Mutations in a minibinder for the FtsQ POTRA domain

The target is the POTRA domain of cell division protein FtsQ from Caulobacter vibrioides.

Target sequence: FRLKTVHIRGASATAQADILKASGLYLDQPTLGMDLADVRDRVQGVGWVKDAKVVRMLPDTVLIAVEER

Starting binder: QGNLTVSSSAFADFIVDLAEALVKSGSESARELLDSLRRRLGRSPEEIKEVLKEFAEAHGIDVDDEFFRDDDIIEQMASNIISFLEEMLGLS

Predicted complex (target, then binder):
Amino acid sequence: FRLKTVHIRGASATAQADILKASGLYLDQPTLGMDLADVRDRVQGVGWVKDAKVVRMLPDTVLIAVEER
Amino acid sequence: QGNLTVSSSAFADFIVDLAEALVKSGSESARELLDSLRRRLGRSPEEIKEVLKEFAEAHGIDVDDEFFRDDDIIEQMASNIISFLEEMLGLS
Repeated sequence: FRLKTVHIRGASATAQADILKASGLYLDQPTLGMDLADVRDRVQGVGWVKDAKVVRMLPDTVLIAVEER
Repeated sequence: QGNLTVSSSAFADFIVDLAEALVKSGSESARELLDSLRRRLGRSPEEIKEVLKEFAEAHGIDVDDEFFRDDDIIEQMASNIISFLEEMLGLS
């Protein structure tokens, strides 16, 4: 299983690029081996993000749900 | 990063919309669905389908029958809903 898609909820289309960049996720990385806690911590480091939840949606998707400040 | 796609899919939207609706109604409904799916995962795709349709209809969430045409897709959907509910309820 390899990562193909990131689904982002709770952010505008223009803000999603910042979340994706901060996440450290990349195309074709193994989905079973991802450190989701690290992804969540990276996304929560974005200044306007109040809270982030990160879920592995097998086989090829990660969901990032954010709450804006 | 590179060419990683940020997109919305009907499959992911259904999972998120259902889970958010249940949590907004109160954590009890979300836990009921979570427990029901946990008991059936890997055992009864037909019961999983019925449970998901029942909860979706109760919360006005549109159900695409294509999500339920394949037992493997039904099991994958159940697994993904379980994971999302666990995260939203602070259980993961």

Every structure and binding outcome described here is a computed prediction, not a measurement.

The first candidate combines S8A, in a binder loop, with Q76Y and E87A in helix 5. It is predicted to diminish binding. Neither it nor its parent, the starting design, settles reliably on the target, so contacts cannot explain the result. The parent stays.

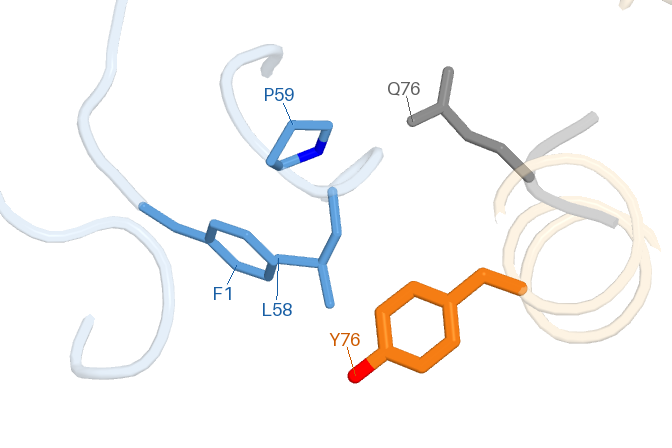
Q76Y with target Phe1, Leu58 and Pro59, showing the old side chain in gray, the new one in orange and target residues in blue. The close-ups each come from a single predicted structure, whose polar contacts are dashed; the text goes by what most predictions agree on, which may be fewer bonds.

Q1H and S8D, both in loop positions, together with Q76Y give a predicted loss. The pose remains uncertain. Tyr76 is shared with the previous candidate, but it is not tested alone and cannot be singled out. None of these mutations is kept.

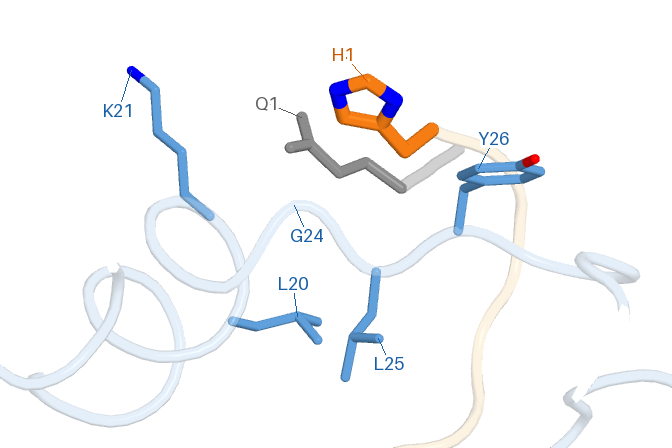
Q1H with target Leu20, Lys21, Leu25 and Tyr26.

S7N leaves predicted binding about the same. It lengthens a small polar loop residue in a binder whose placement is still unresolved, and the parent keeps Ser7.

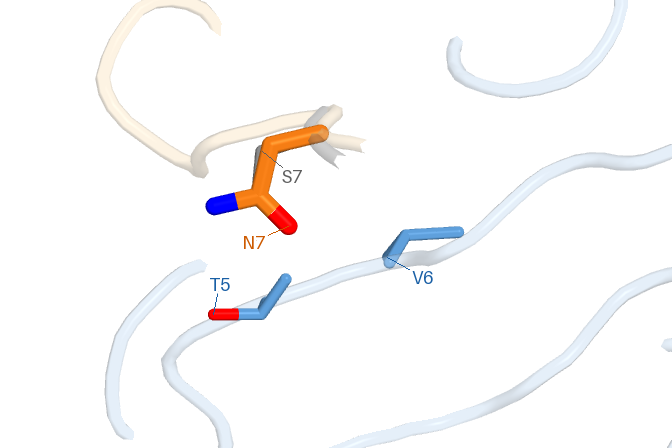
S7N with target Thr5 and Val6.

D13L, in helix 1, is predicted to diminish binding and is dropped. A negative charge gives way to a hydrophobic side chain, although there is no dependable pose to show what that costs.

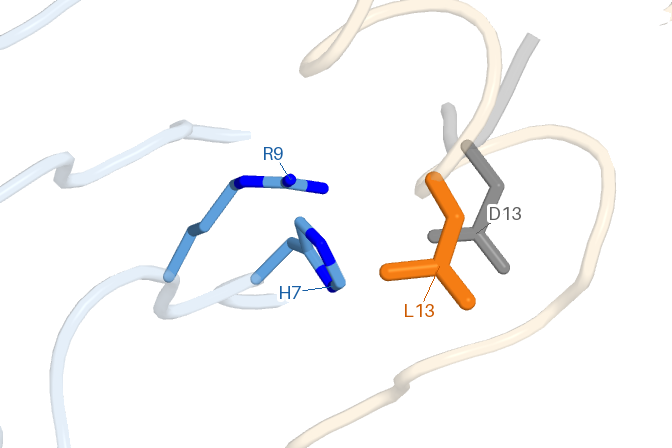
D13L with target His7 and Arg9.

With V6S comes a predicted loss. This loop position becomes smaller and polar, and the binding mode stays undefined. The binder retains Val6.

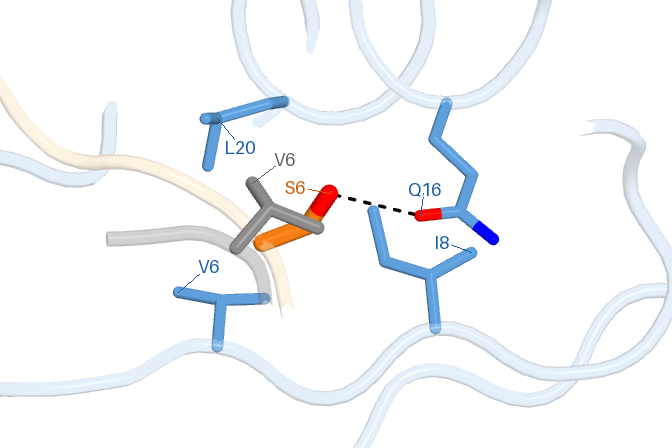
V6S with target Val6, Ile8, Gln16 and Leu20.

I15K in helix 1, with Q76G and E87R in helix 5, produces a predicted loss, and the set is discarded. It adds positive charge and puts a helix-weakening glycine into a helix, but with the docking uncertain, no cause can be assigned.

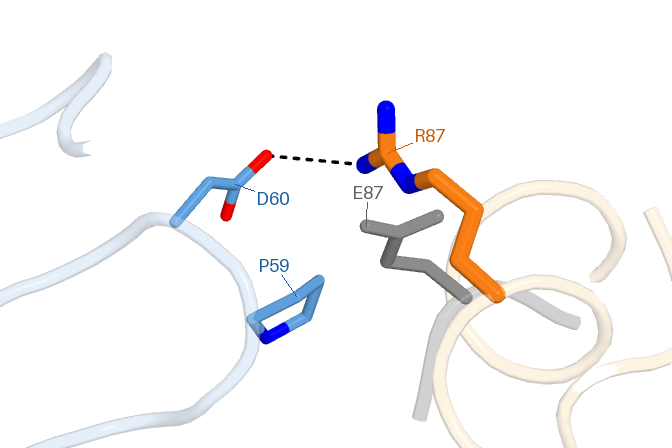
E87R with target Pro59 and Asp60, the old binder overlaid on the new pose.

V6R is predicted to diminish binding and is not adopted. There are still no trustworthy contacts to compare. Since both serine and arginine fare worse than valine, this position may prefer a nonpolar side chain.

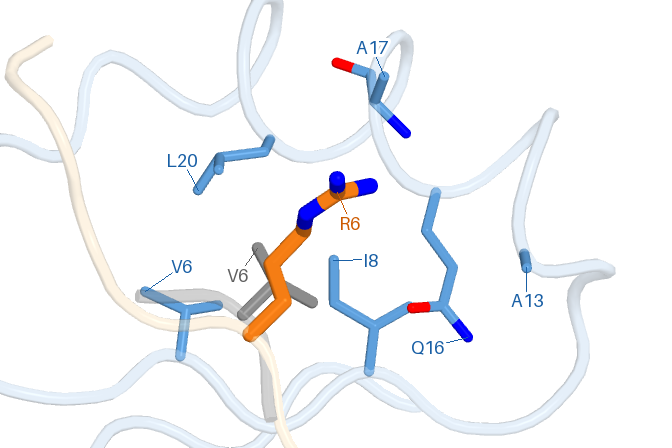
V6R with target Val6, Ile8, Gln16 and Leu20.

For N80Y, in helix 5, the result is a predicted loss. A compact amide becomes a bulky aromatic ring, and the binder still finds no clear position on the target. Asn80 stays.

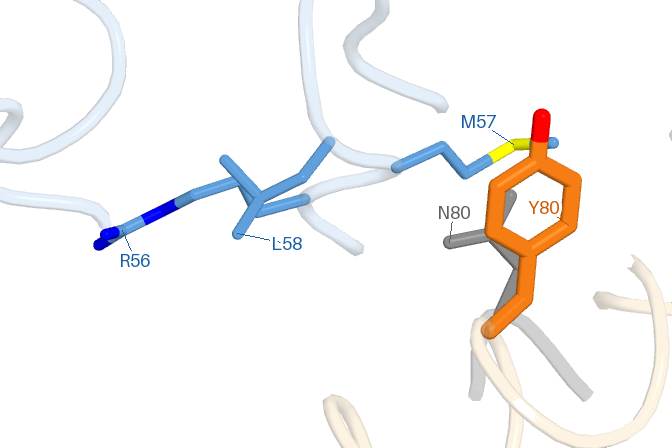
N80Y with target Arg56, Met57 and Leu58.

A12I, in helix 1, brings a large predicted gain. The binder now takes a well-defined pose, with Ile12 resting against His7 and Thr61 on the target's strands. Isoleucine offers much more nonpolar surface than alanine, and it plausibly anchors the helix by reaching the histidine ring and the threonine side chain. This candidate becomes the parent.

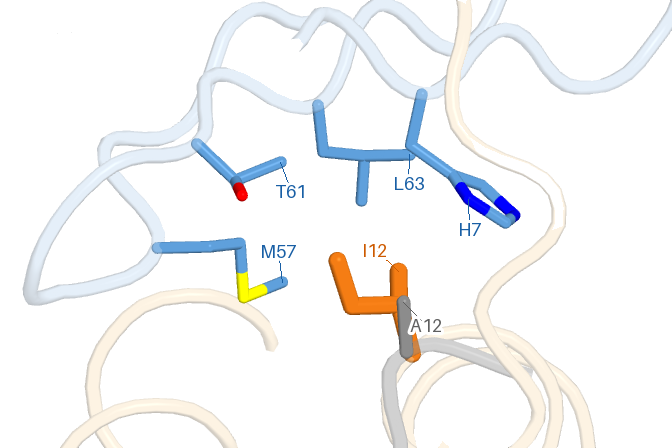
A12I with target His7, Met57, Thr61 and Leu63.

V6I is predicted to boost binding. The binder's Val6 only grazes target Val6, Ile8, Gln16 and Leu20, whereas Ile6 fits snugly against the last three. An extra carbon appears to close the gap between a target strand and helix. That largely hydrophobic setting is also consistent with the earlier losses for serine and arginine. Ile6 is carried forward.

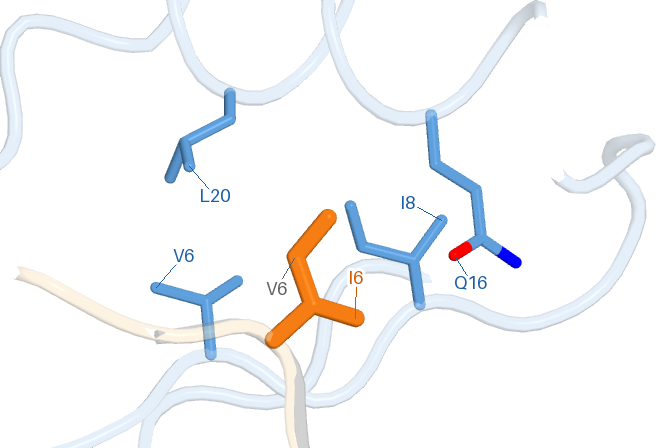
V6I with target Val6, Ile8, Gln16 and Leu20.

Combining the loop mutations Q1H, T5S and S7N yields a large predicted loss. The binder's Gln1 lies against target Leu20, while His1 merely brushes target Tyr26. Positions 5 and 7 keep their backbone hydrogen bonds with target Val6. However, Ser7's side-chain hydrogen bond and packing with target His7 give way to a hydrogen bond from the Asn7 backbone. This candidate cannot separate the effects, and the parent stands.

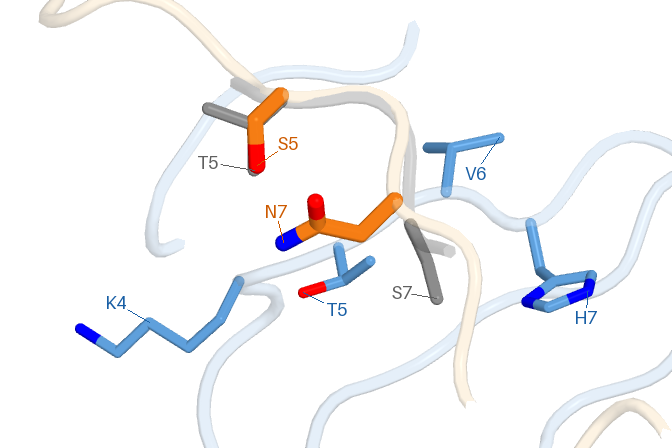
S7N and T5S with target Lys4, Thr5, Val6 and His7.

T5S alone is predicted to diminish binding. The backbone hydrogen bond with target Val6 survives, so the contacts do not account for the loss. Threonine's branched side chain favors an extended backbone and may help hold this loop along the target strand. The binder keeps Thr5.

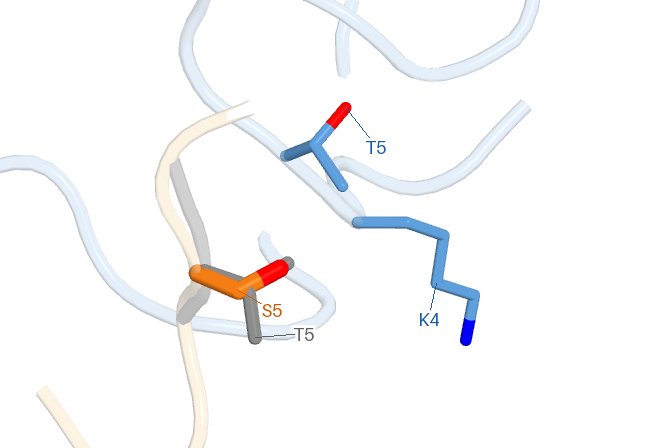
T5S with target Lys4 and Thr5.

G2N makes no appreciable difference to predicted binding. Gly2 has no persistent contact, while Asn2 forms a hydrogen bond to the backbone of target Leu25. Such a bond near a flexible chain end may do little more than replace one with water. The mutation is not kept.

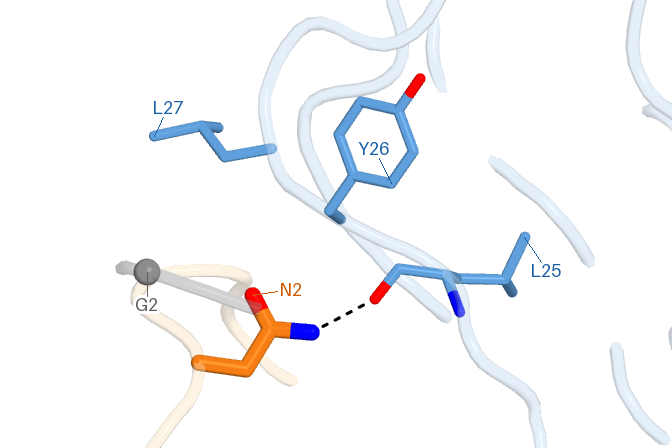
G2N with target Leu25, Tyr26 and Leu27.

S8G leads to a large predicted loss. Serine and glycine alike make only glancing contact with target His7, but the neighboring Ser7 loses its side-chain hydrogen bond and packing with that histidine, bonding to it through the backbone instead. Glycine's flexibility probably unsettles the loop that positions Ser7. The parent retains Ser8.

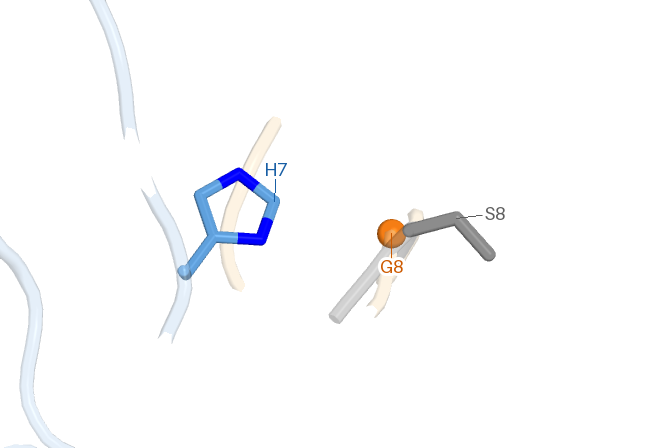
S8G with target His7.

Q76N, F84Y and E87V, all in helix 5, are together predicted to boost binding. Gln76 leans on target Leu58, and the shorter Asn76 hydrogen-bonds to that residue's backbone. Tyr84 keeps Phe84's packing with target Val55 and Leu63 but not Met57, which also loses contact with binder Ile15. Val87 sits against target Lys53 and Val55, as Glu87 does. The new hydrogen bond may help, as may a nonpolar residue beside Val55, but no mutation can be credited individually. All three enter the parent.

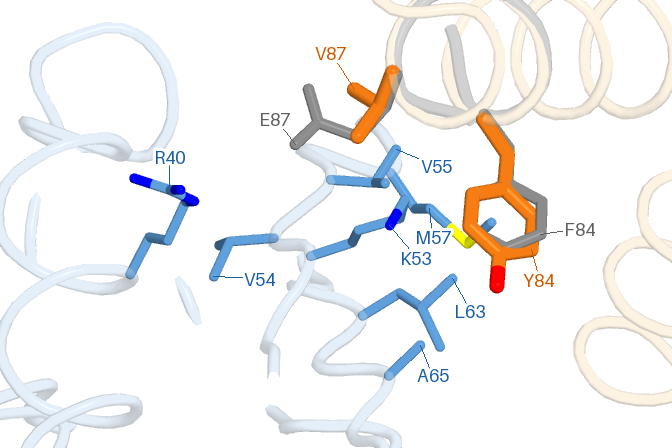
F84Y and E87V with target Lys53, Val55, Met57 and Leu63.

S7N, applied to this parent, causes a large predicted loss. Asn7 preserves the backbone pairing with target Val6 and adds contact with target Thr5. It gives up serine's side-chain hydrogen bond and packing with His7, which it holds only through the backbone. The short hydroxyl seems to fit where the longer amide does not. The same mutation was neutral in the starting design, probably because there was no settled interface to disturb. Ser7 stays.

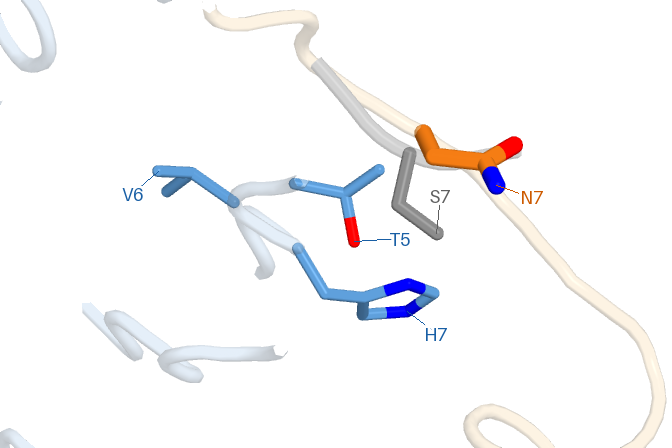
S7N with target Thr5, Val6 and His7.

Q1H by itself is predicted to diminish binding. In this parent Gln1 rests against target Lys21, whereas His1 makes no lasting contact. The flexible glutamine may reach this surface more easily than a ring can, and it is retained.

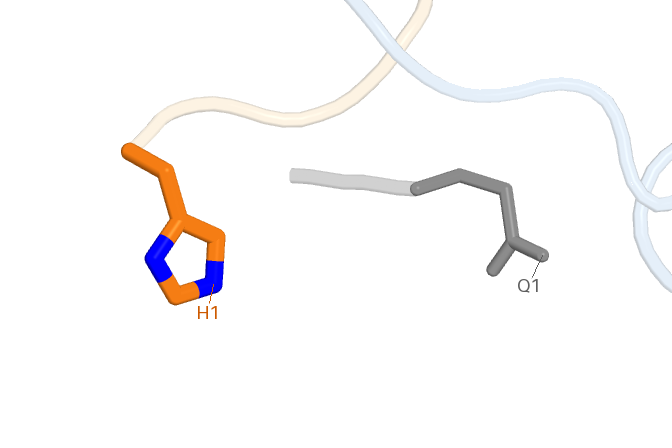
Q1H with the old binder overlaid on the new pose and no target residue near enough to be drawn.

M88L, in helix 5, gives a predicted gain. Met88 hardly reaches target Lys53, while Leu88 packs against it. Lysine has a hydrocarbon stem beneath its charged tip, and the branched, less flexible leucine probably covers that stem more steadily. The mutation is kept.

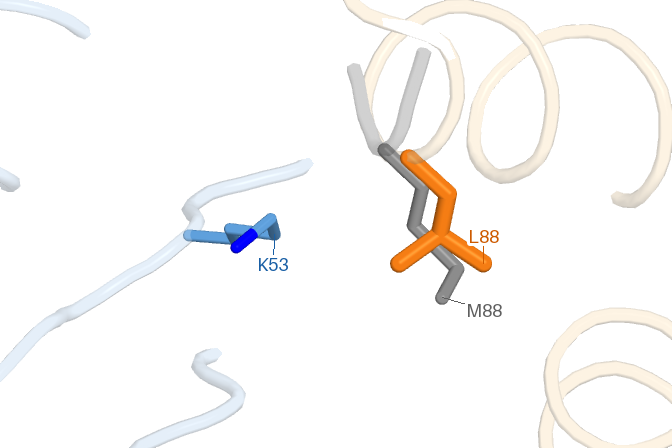
M88L with target Lys53.

That candidate is the best design overall, carrying V6I, A12I, Q76N, F84Y, E87V and M88L. Its modelled interface is confident, and it represents a large predicted gain over the start.

Final binder: QGNLTISSSAFIDFIVDLAEALVKSGSESARELLDSLRRRLGRSPEEIKEVLKEFAEAHGIDVDDEFFRDDDIIENMASNIISYLEVLLGLS

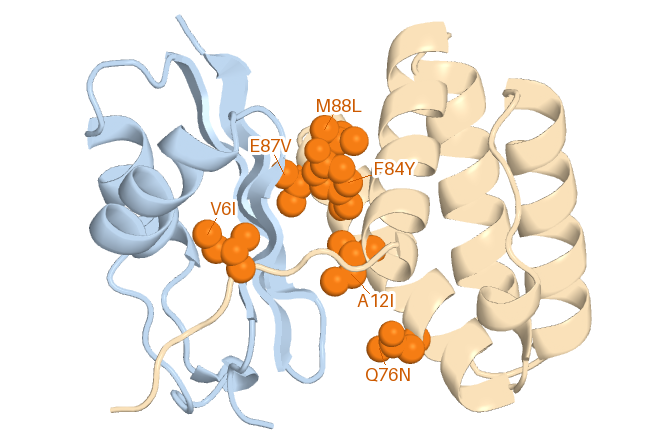
The final complex, with the target in pale blue, the binder in pale orange and side chains that differ from the start as orange spheres.

The predictions favor a binder that lays a loop along the target strand around Val6 and sets helices against the neighboring strands. In that loop, binder Thr5 and Ser7 pair with the backbone of target Val6, and the small hydroxyl of Ser7 engages His7. Hydrophobic side chains supply the packing: Ile6 against target Ile8, Gln16 and Leu20, and Leu4, never mutated here, against a patch that includes target Leu3, Leu20, Leu25, Tyr26 and Leu27.

On helix 1, the predictions favor a substantial nonpolar residue at position 12, facing target His7 and Thr61. Binder Val16 packs against target Arg9 and Leu63, while the acidic Asp13, Asp17 and Glu20 form salt bridges with Arg9. Asp13 also hydrogen-bonds to His7, which may explain the predicted loss with leucine there. On helix 5, the favored arrangement has short amides at 76 and 80 bonding to the backbone of target Leu58, an aromatic ring at 84 over Val55 and Leu63, and aliphatic residues at 87 and 88 against Lys53. The choices at 76, 84 and 87 are supported only as a group.

The predictions argue against asparagine at binder position 7, glycine at 8, serine at 5 and histidine at 1. They also disfavor serine or arginine at 6, leucine at 13 and tyrosine at 80, although these were tested only before the binder had a settled pose.